Client: A tryptophan lies among leucines and a phenylalanine on the strands of my target, a DUF4367 domain-containing protein from Escherichia coli. I have a nanobody design for that site.

Target: MQPAPGSFARNLIYSTKPRCILPAPDGGVEKLSKPNLHGVIKKVDLNTNEAEIKIKEGGAVSFIFNEETLYFTVFGGDFIMDDLKIVKNTEAWVWYKNCDSKNKKVAVELLQIYELHQ

Starting nanobody: EVQLVESGGGVVQPGGSLRLSCAASGFTVSSKGMYWYRQAAGIERELIASIIKNGRINYVDSVKGRFTISRDNSENTMYLQMNSLRAEDTGLYYCAALEFLGGDLYRVWGQGTLVTVSS

Predicted complex (target, then binder):
Amino acid sequence: MQPAPGSFARNLIYSTKPRCILPAPDGGVEKLSKPNLHGVIKKVDLNTNEAEIKIKEGGAVSFIFNEETLYFTVFGGDFIMDDLKIVKNTEAWVWYKNCDSKNKKVAVELLQIYELHQ
Amino acid sequence: EVQLVESGGGVVQPGGSLRLSCAASGFTVSSKGMYWYRQAAGIERELIASIIKNGRINYVDSVKGRFTISRDNSENTMYLQMNSLRAEDTGLYYCAALEFLGGDLYRVWGQGTLVTVSS
Repeated sequence: MQPAPGSFARNLIYSTKPRCILPAPDGGVEKLSKPNLHGVIKKVDLNTNEAEIKIKEGGAVSFIFNEETLYFTVFGGDFIMDDLKIVKNTEAWVWYKNCDSKNKKVAVELLQIYELHQ
Repeated sequence: EVQLVESGGGVVQPGGSLRLSCAASGFTVSSKGMYWYRQAAGIERELIASIIKNGRINYVDSVKGRFTISRDNSENTMYLQMNSLRAEDTGLYYCAALEFLGGDLYRVWGQGTLVTVSS
């Protein structure tokens, strides 16, 4: 199962403005928005914890991943940050942490990739 | 119905220990990745520990060496053993799982259990 193609909806359910503080959940089920980015991972740099995704419009967008990021595949397998060392040229979907970091690369709450080669 | 219920929170002195439980119903704890988050007042919610389907575990730096995540299939429960607690560990602790339904991505949450570290 694949998510729909990404839109940069800023996760409208959560806020029309970026923020770093999310409401505490009340229990139950939270529906996540569509992903903020969708494209193909071209570069992963484990020394800087940065990745580059090539998007449909021909541009490239960089993002930051770390131990706070959730990682999974479209086929239901999850993985951990260290597994990204072997990822390149795979379709990916990115959900931002919704933090305002002017002139900084965007931190990621959730990274989904098409498949993990090991 | 998929449900997660946290328990085990309480008041503890700095340097103390506490064990949190996350009881799952509607699915088996080993069938999907499961996660612990915490949130202090005025601070963004923070993922602190994860155990993925194949059993591999990840911690954020702030808890490495002090917290241990585990799961017990016979009790259908995930645990977080917290040792060497500090004042900055105070907050609401939540467990979570990811779920796909109808082409959408969902995160299932428990209701949270409060941990207070104070002298």

How do they fit together?

Consultant: That tryptophan is the target's Trp95, in a hydrophobic patch with Leu32, Leu70, Phe72 and Leu110. The binder's CDR3 loop covers the patch and pairs with a neighbouring target strand, while CDR2 meets the acidic stretch from target Asp78 to Asp83. Numbering is sequential along each chain, with no antibody scheme. Every structure and every effect on binding here is computed rather than measured.

Client: What happens if the binder's Ile52 changes to Thr and Val108 to Ile?

Consultant: This mutant is more likely to bind, by the model, and becomes the baseline. In CDR2, the smaller, more polar Thr52 stays against target Asp78 and Phe79 but gives up Ile80. In CDR3, Val108 rests on target Val29, whereas Ile108 only grazes Gly28 and Val29. These contacts don't explain the gain, and neither change can take the credit alone.

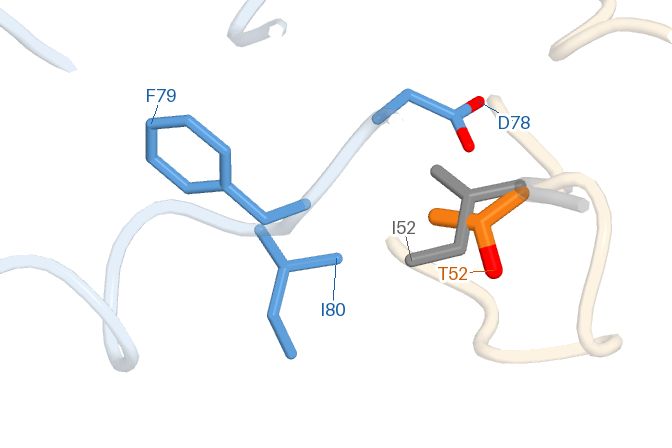
Ile52 to Thr beside target Asp78, Phe79 and Ile80, with the old side chain gray, the new one orange and target residues blue. Dashes in these pictures mark polar contacts in a single prediction; a bond that most other predictions lack is treated as absent in the text.

Client: And Gly33 to Ser, in CDR1?

Consultant: The model makes binding less likely, so glycine stays. Its backbone hydrogen-bonds to target Asp78, and the serine mutant cannot be placed reliably. Perhaps the position needs glycine's small size or backbone freedom.

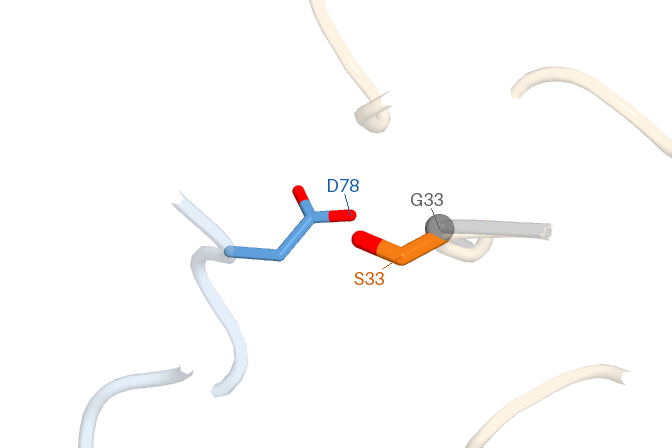
Gly33 to Ser near target Asp78, with the mutant laid onto the baseline's pose.

Client: What about Lys53 to Ile, in CDR2?

Consultant: It is about as likely to bind, by the model, and the baseline keeps lysine. Both residues hydrogen-bond to target Asp78 through their backbone, which may be why losing the positive charge matters little in this design.

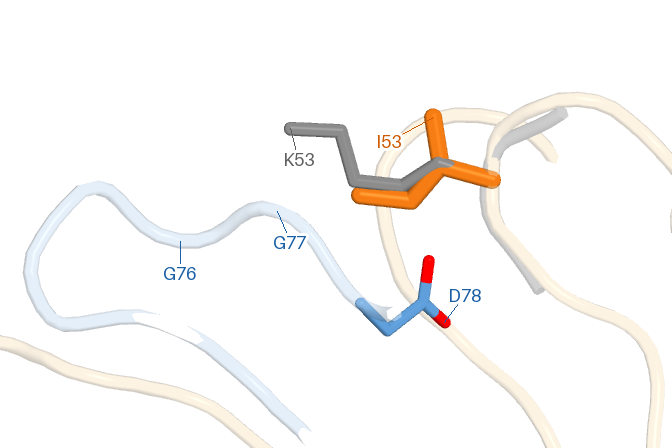
Lys53 to Ile beside target Gly76, Gly77 and Asp78.

Client: In CDR3, suppose Leu98 goes to Glu and Leu105 to Arg.

Consultant: Binding becomes far less likely in the model, and both changes are dropped. Leu98 normally covers target Leu70, Phe72 and Leu110, while Leu105 sits against target Leu32, Phe72 and Trp95. No dependable pose emerges for the mutant. Burying charges on this oily surface probably costs too much lost hydration, though each change's share is unknown.

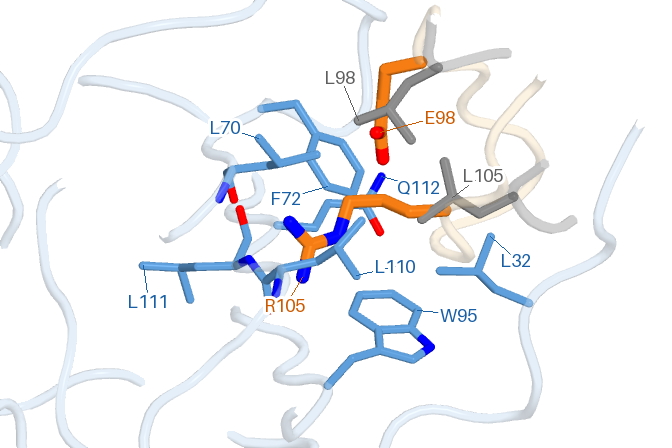
Leu98 to Glu and Leu105 to Arg, laid onto the baseline's pose near target Leu32, Leu70, Phe72, Trp95 and Leu110.

Client: How does Leu105 to Tyr fare alone?

Consultant: By the model, it is more likely to bind, and Tyr105 joins the baseline. It keeps leucine's backbone hydrogen bond with target Leu32 and its contacts with Leu32, Phe72 and Trp95. It also reaches target Leu110 and Gln112, hydrogen-bonding to the latter. Elsewhere, binder Asp104 gains a salt bridge to target Lys34, while binder Leu47 leaves target Leu70. The larger aromatic side chain seems to fill the patch more completely.

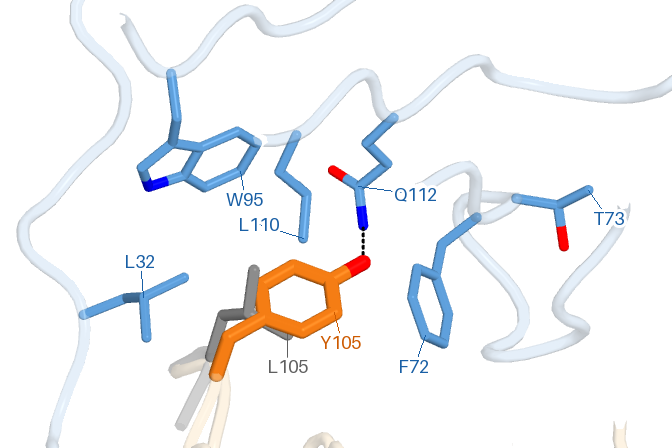
Leu105 to Tyr among target Leu32, Phe72, Trp95, Leu110 and Gln112.

Client: What of Ile57 to Thr in CDR2, with Gly103 to Phe in CDR3?

Consultant: That pair is less likely to bind, according to the model, and is set aside. Ile57 only brushes target Ile80, and Thr57 makes no lasting contact, nor does either residue at 103. Binder Val60 gains contact with target Glu68, but binder Tyr105 loses target Phe72 and Leu110, and the salt bridge to target Lys34 goes. Either change might disturb the seating of CDR3 indirectly.

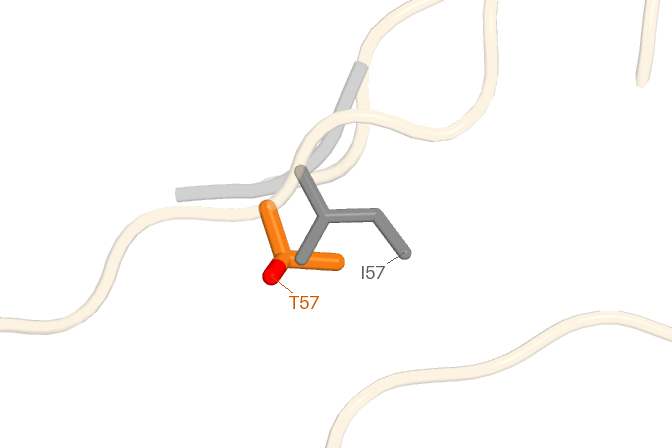
Ile57 to Thr, with no target residue close enough to be drawn.

Client: And Lys53 to Leu?

Consultant: The model rates it less likely to bind, so lysine remains. In this baseline, Lys53 lies against target Asp78 and hydrogen-bonds to the backbone of target Gly76, besides bonding to Asp78 through its own backbone. Leucine keeps only that last bond, and binder Gly33 loses its bond to Asp78. Those losses may matter, although isoleucine is tolerated in the earlier baseline, where lysine does less.

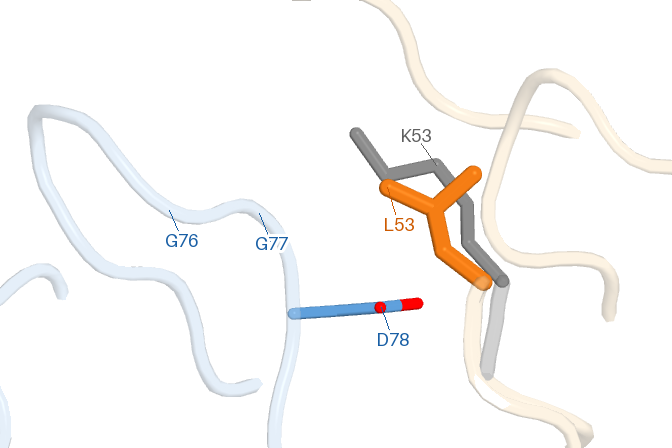
Lys53 to Leu next to target Gly76, Gly77 and Asp78.

Client: Nearby in CDR2, what does Ile51 to Lys do?

Consultant: It leaves the design less likely to bind, by the model, and isn't kept. Either residue merely skims target Asp78, so the contacts offer no explanation. Position 51 usually points into a nanobody's own core, where a charge could be unwelcome.

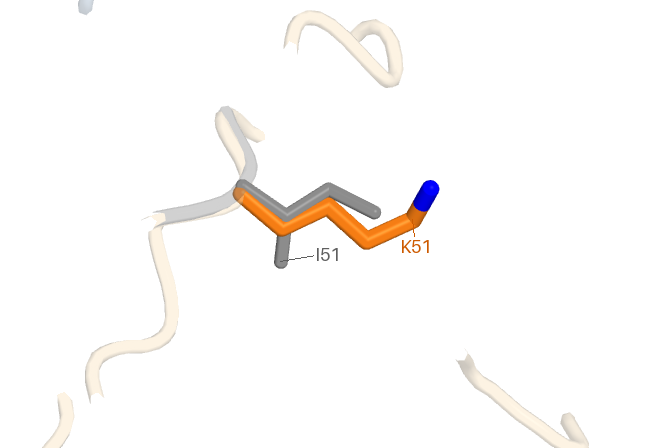
Ile51 to Lys, with no target residue near enough to appear.

Client: Suppose Tyr105 and Tyr106 both change to Leu.

Consultant: Modelled binding is less likely, and both tyrosines stay. Leu105 gives up target Leu110 and Gln112, while Leu106 still meets target Val29 and Lys31. The salt bridge to target Lys34 disappears, although binder Leu47 and Leu98 gain hydrophobic contacts. Undoing the earlier change at 105 could account for the result, so this says little about leucine at 106.

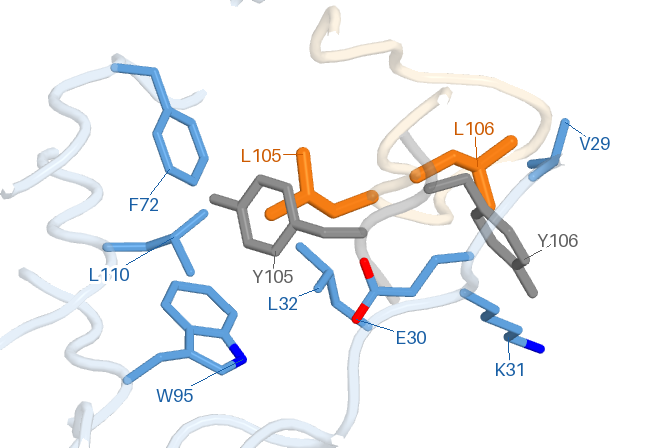
Tyr105 to Leu and Tyr106 to Leu, with target Val29, Lys31, Leu32, Phe72, Trp95 and Leu110.

Client: What about Arg107 to Glu, also in CDR3?

Consultant: This mutant is far less likely to bind, by the model, and the baseline stands. Arg107 pairs its backbone with target Glu30 and forms salt bridges to target Glu30 and Glu109. The mutant's placement is uncertain, but glutamate would presumably turn that attraction into repulsion.

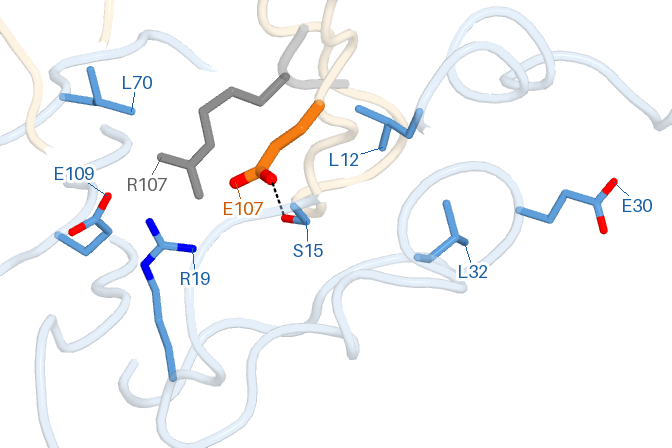
Arg107 to Glu, with target residues including Arg19, Glu30, Leu32 and Glu109.

Client: And Lys53 to Ala?

Consultant: Alanine makes binding less likely in the model and is not adopted. The backbone bond to target Asp78 survives, but the side chain no longer lies along Asp78 or reaches target Gly76. Leucine loses the same contacts, which suggests that lysine's long, amine-tipped side chain contributes in this baseline.

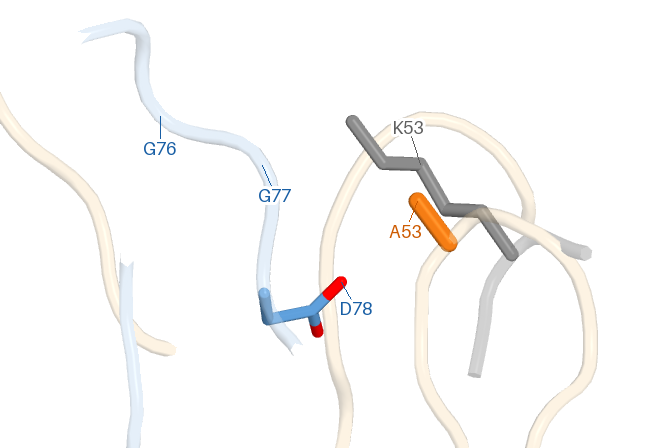
Lys53 to Ala alongside target Gly76, Gly77 and Asp78.

Client: What follows from Thr52 to Ile together with Tyr105 to Phe?

Consultant: The model finds this mutant more likely to bind, and it becomes the baseline. Ile52 recovers target Ile80. Phe105 lacks the hydrogen bond to target Gln112 but keeps tyrosine's other contacts. Binder Leu47 and Leu98 also settle against target Leu70, and binder Phe100 reaches target Val74. Fuller hydrophobic contact is a plausible cause, though the changes can't be judged separately.

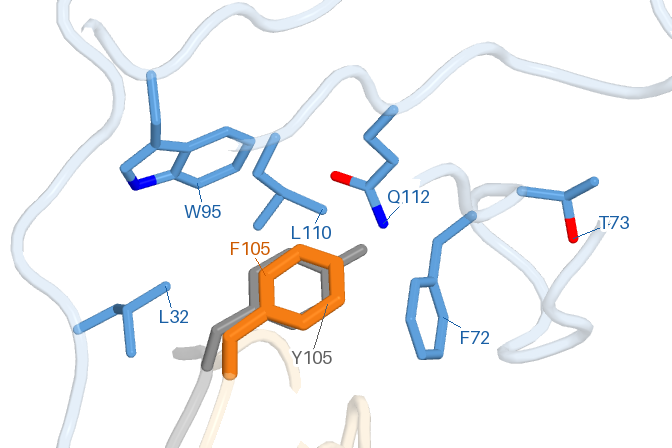
Tyr105 to Phe among target Leu32, Phe72, Trp95, Leu110 and Gln112.

Client: How about Phe100 to Met, in CDR3?

Consultant: The modelled likelihood of binding is essentially unchanged, and phenylalanine stays. Its ring touches target Phe72, Val74, Gly76 and Gln112, whereas methionine lies against target Phe75 and Gly76. Binder Leu47 also loses target Leu70. A flexible hydrophobic side chain may compensate by finding a different resting place.

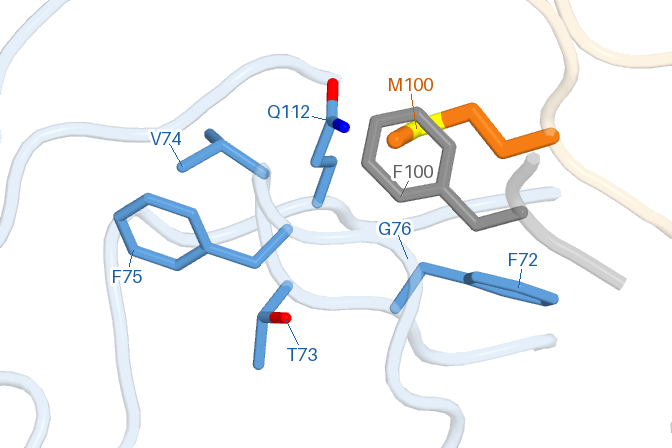
Phe100 to Met near target Phe72, Val74, Phe75, Gly76 and Gln112.

Client: And Lys32 to His in the binder's CDR1, with Phe105 to Met?

Consultant: Together they are far less likely to bind, by the model, so neither is kept. Binder position 32 has no stable contact before or after. Met105 retains most of the ring's contacts but misses target Gln112, as binder Phe100 now does. Binder Asn58 loses its hydrogen bond to target Glu67, while binder Ile108 gains target Val29. Losing the ring is a reasonable suspect, but an indirect effect of histidine can't be excluded.

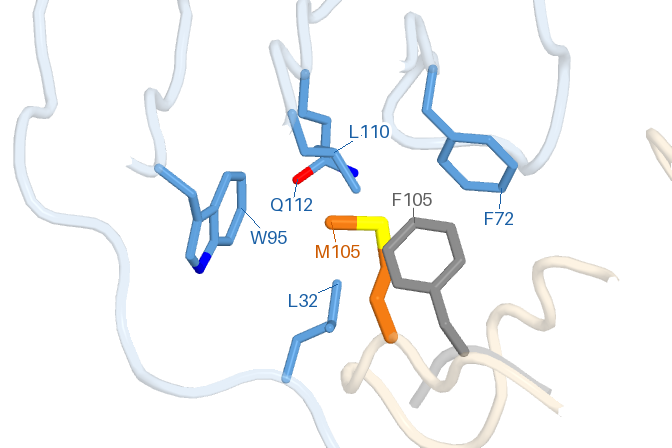
Phe105 to Met with target Leu32, Phe72, Trp95, Leu110 and Gln112.

Client: What does Tyr106 to Asn do?

Consultant: It makes predicted binding far less likely, and tyrosine is retained. Tyr106 lies across target Val29 and Lys31, on the strand that CDR3 pairs with. The mutant has no trustworthy pose, but short, polar asparagine probably cannot cover the valine and the lysine's hydrocarbon stem, as tyrosine and leucine can.

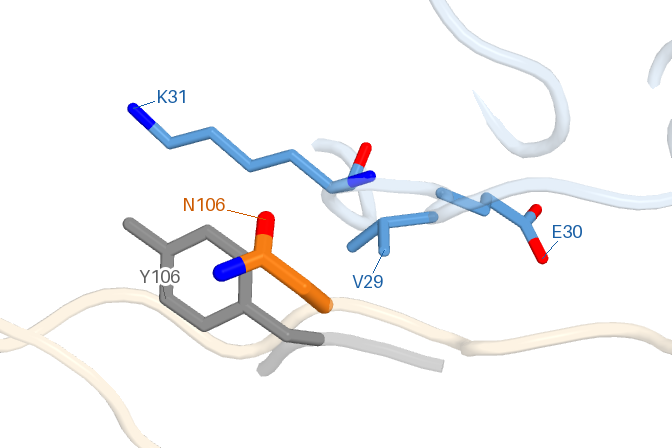
Tyr106 to Asn, laid onto the baseline's pose beside target Val29, Glu30 and Lys31.

Client: Back in CDR2, what about Lys53 to Thr with Arg56 to Glu?

Consultant: By the model, that mutant is far less likely to bind, and the baseline holds. Lys53 engages target Gly76 and Asp78, while Arg56 leans on target Ile80 and forms a salt bridge with Asp83. Neither replacement maintains a contact. The pose shifts, and binder Leu47, Asn58 and Trp109 lose contacts too. Making this loop more negative probably suits the acidic surface poorly, though neither change is isolated.

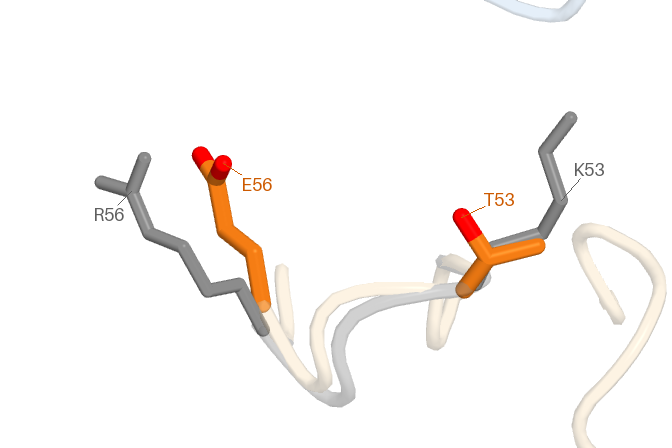
Lys53 to Thr and Arg56 to Glu, with the old binder laid onto the new pose and no target residue close enough to draw.

Client: And Asp104 to Tyr, in CDR3?

Consultant: Binding is far less likely, the model says, so aspartate stays. Asp104 sits against target Lys31 in a salt bridge, whereas tyrosine finds no steady partner. The binder's framework Arg45 also loses its hold on target Ala24, Pro25 and Asp26. The charge pair may help position the binder as a whole.

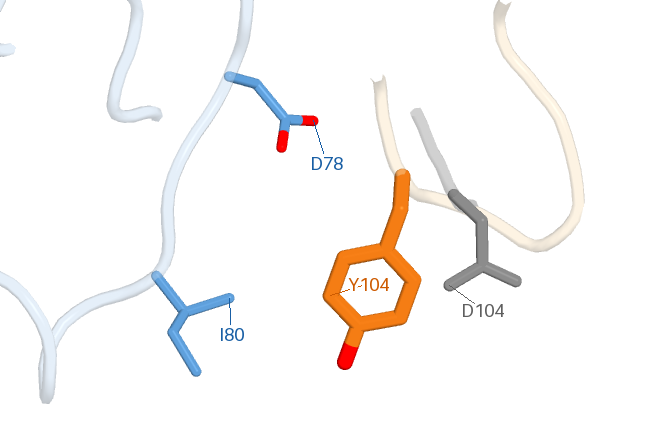
Asp104 to Tyr, with the old binder laid onto the new pose and target Asp78 and Ile80 drawn.

Client: Suppose Arg56 goes to Ile and Tyr106 to Gln.

Consultant: The model judges this far less likely to bind, and neither change carries forward. The mutant can't be positioned with confidence. Isoleucine cannot replace arginine's salt bridge to target Asp83, and glutamine removes the ring lying over target Val29 and Lys31. The asparagine mutant suggests that the change at 106 might suffice, leaving the cost at 56 unknown.

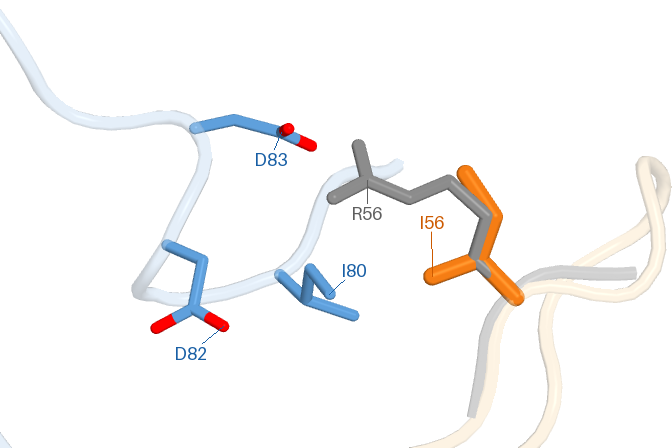
Arg56 to Ile, laid onto the baseline's pose near target Ile80, Asp82 and Asp83.

Client: What about Leu98 to Gln with Phe105 to Asp?

Consultant: It is far less likely to bind, by the model, and the baseline is unchanged. Leu98 covers target Leu70 and Phe72, and Phe105 fills the patch around target Trp95. The mutant's pose is unresolved. As with glutamate and arginine at these positions, polar groups probably lose their water without finding good partners.

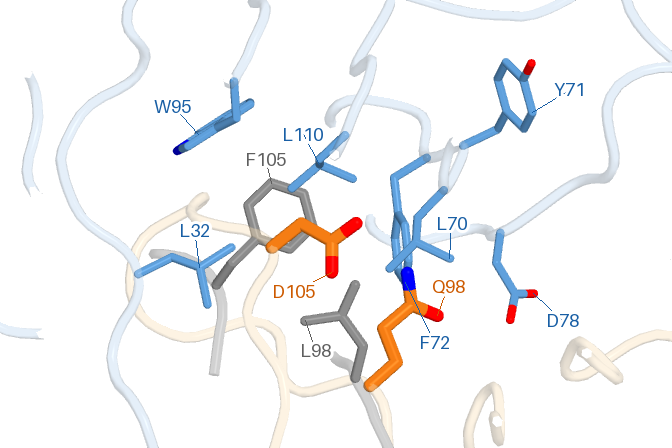
Leu98 to Gln and Phe105 to Asp, laid onto the baseline's pose near target Leu32, Leu70, Phe72, Trp95 and Leu110.

Client: Which design ranks highest overall?

Consultant: The current baseline: EVQLVESGGGVVQPGGSLRLSCAASGFTVSSKGMYWYRQAAGIERELIASIIKNGRINYVDSVKGRFTISRDNSENTMYLQMNSLRAEDTGLYYCAALEFLGGDFYRIWGQGTLVTVSS

By the model, it is far more likely to bind than the start, and its interface is predicted with confidence. With isoleucine back at 52, it differs only by Leu105 to Phe and Val108 to Ile. The contacts point toward 105 as the main contributor, but the effect of Ile108 is never isolated.

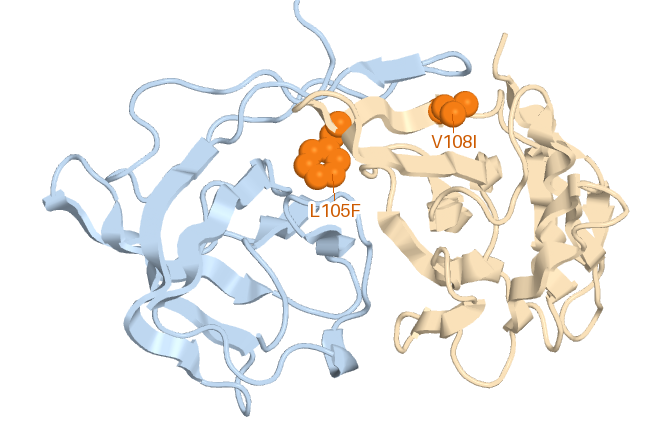
The whole final complex, with the target pale blue, the binder pale orange and its changed side chains, Phe105 and Ile108, as orange spheres.

Client: So what does this target want from a binder?

Consultant: The predictions favor a CDR3 that pairs its backbone with target Glu30 and Leu32 and matches the surrounding side chains. That means an aromatic ring, Phe or Tyr, at binder 105 for the patch around target Trp95. It also means Asp104 for target Lys31, Tyr106 across target Val29 and Lys31, and Arg107 for target Glu30 and Glu109. Binder 98 appears best kept hydrophobic, while 100 accepts Phe or Met.

Outside CDR3, they favor keeping the binder's Gly33 and Ile51, with Lys53 and probably Arg56 facing the target's acidic stretch. The choice between Ile and Thr at binder 52 remains unsettled. They weigh most heavily against reversing the charge at 107, trading the acid at 104 for a ring, putting a small polar residue at 106, making 98 and 105 polar together, or turning CDR2 acidic.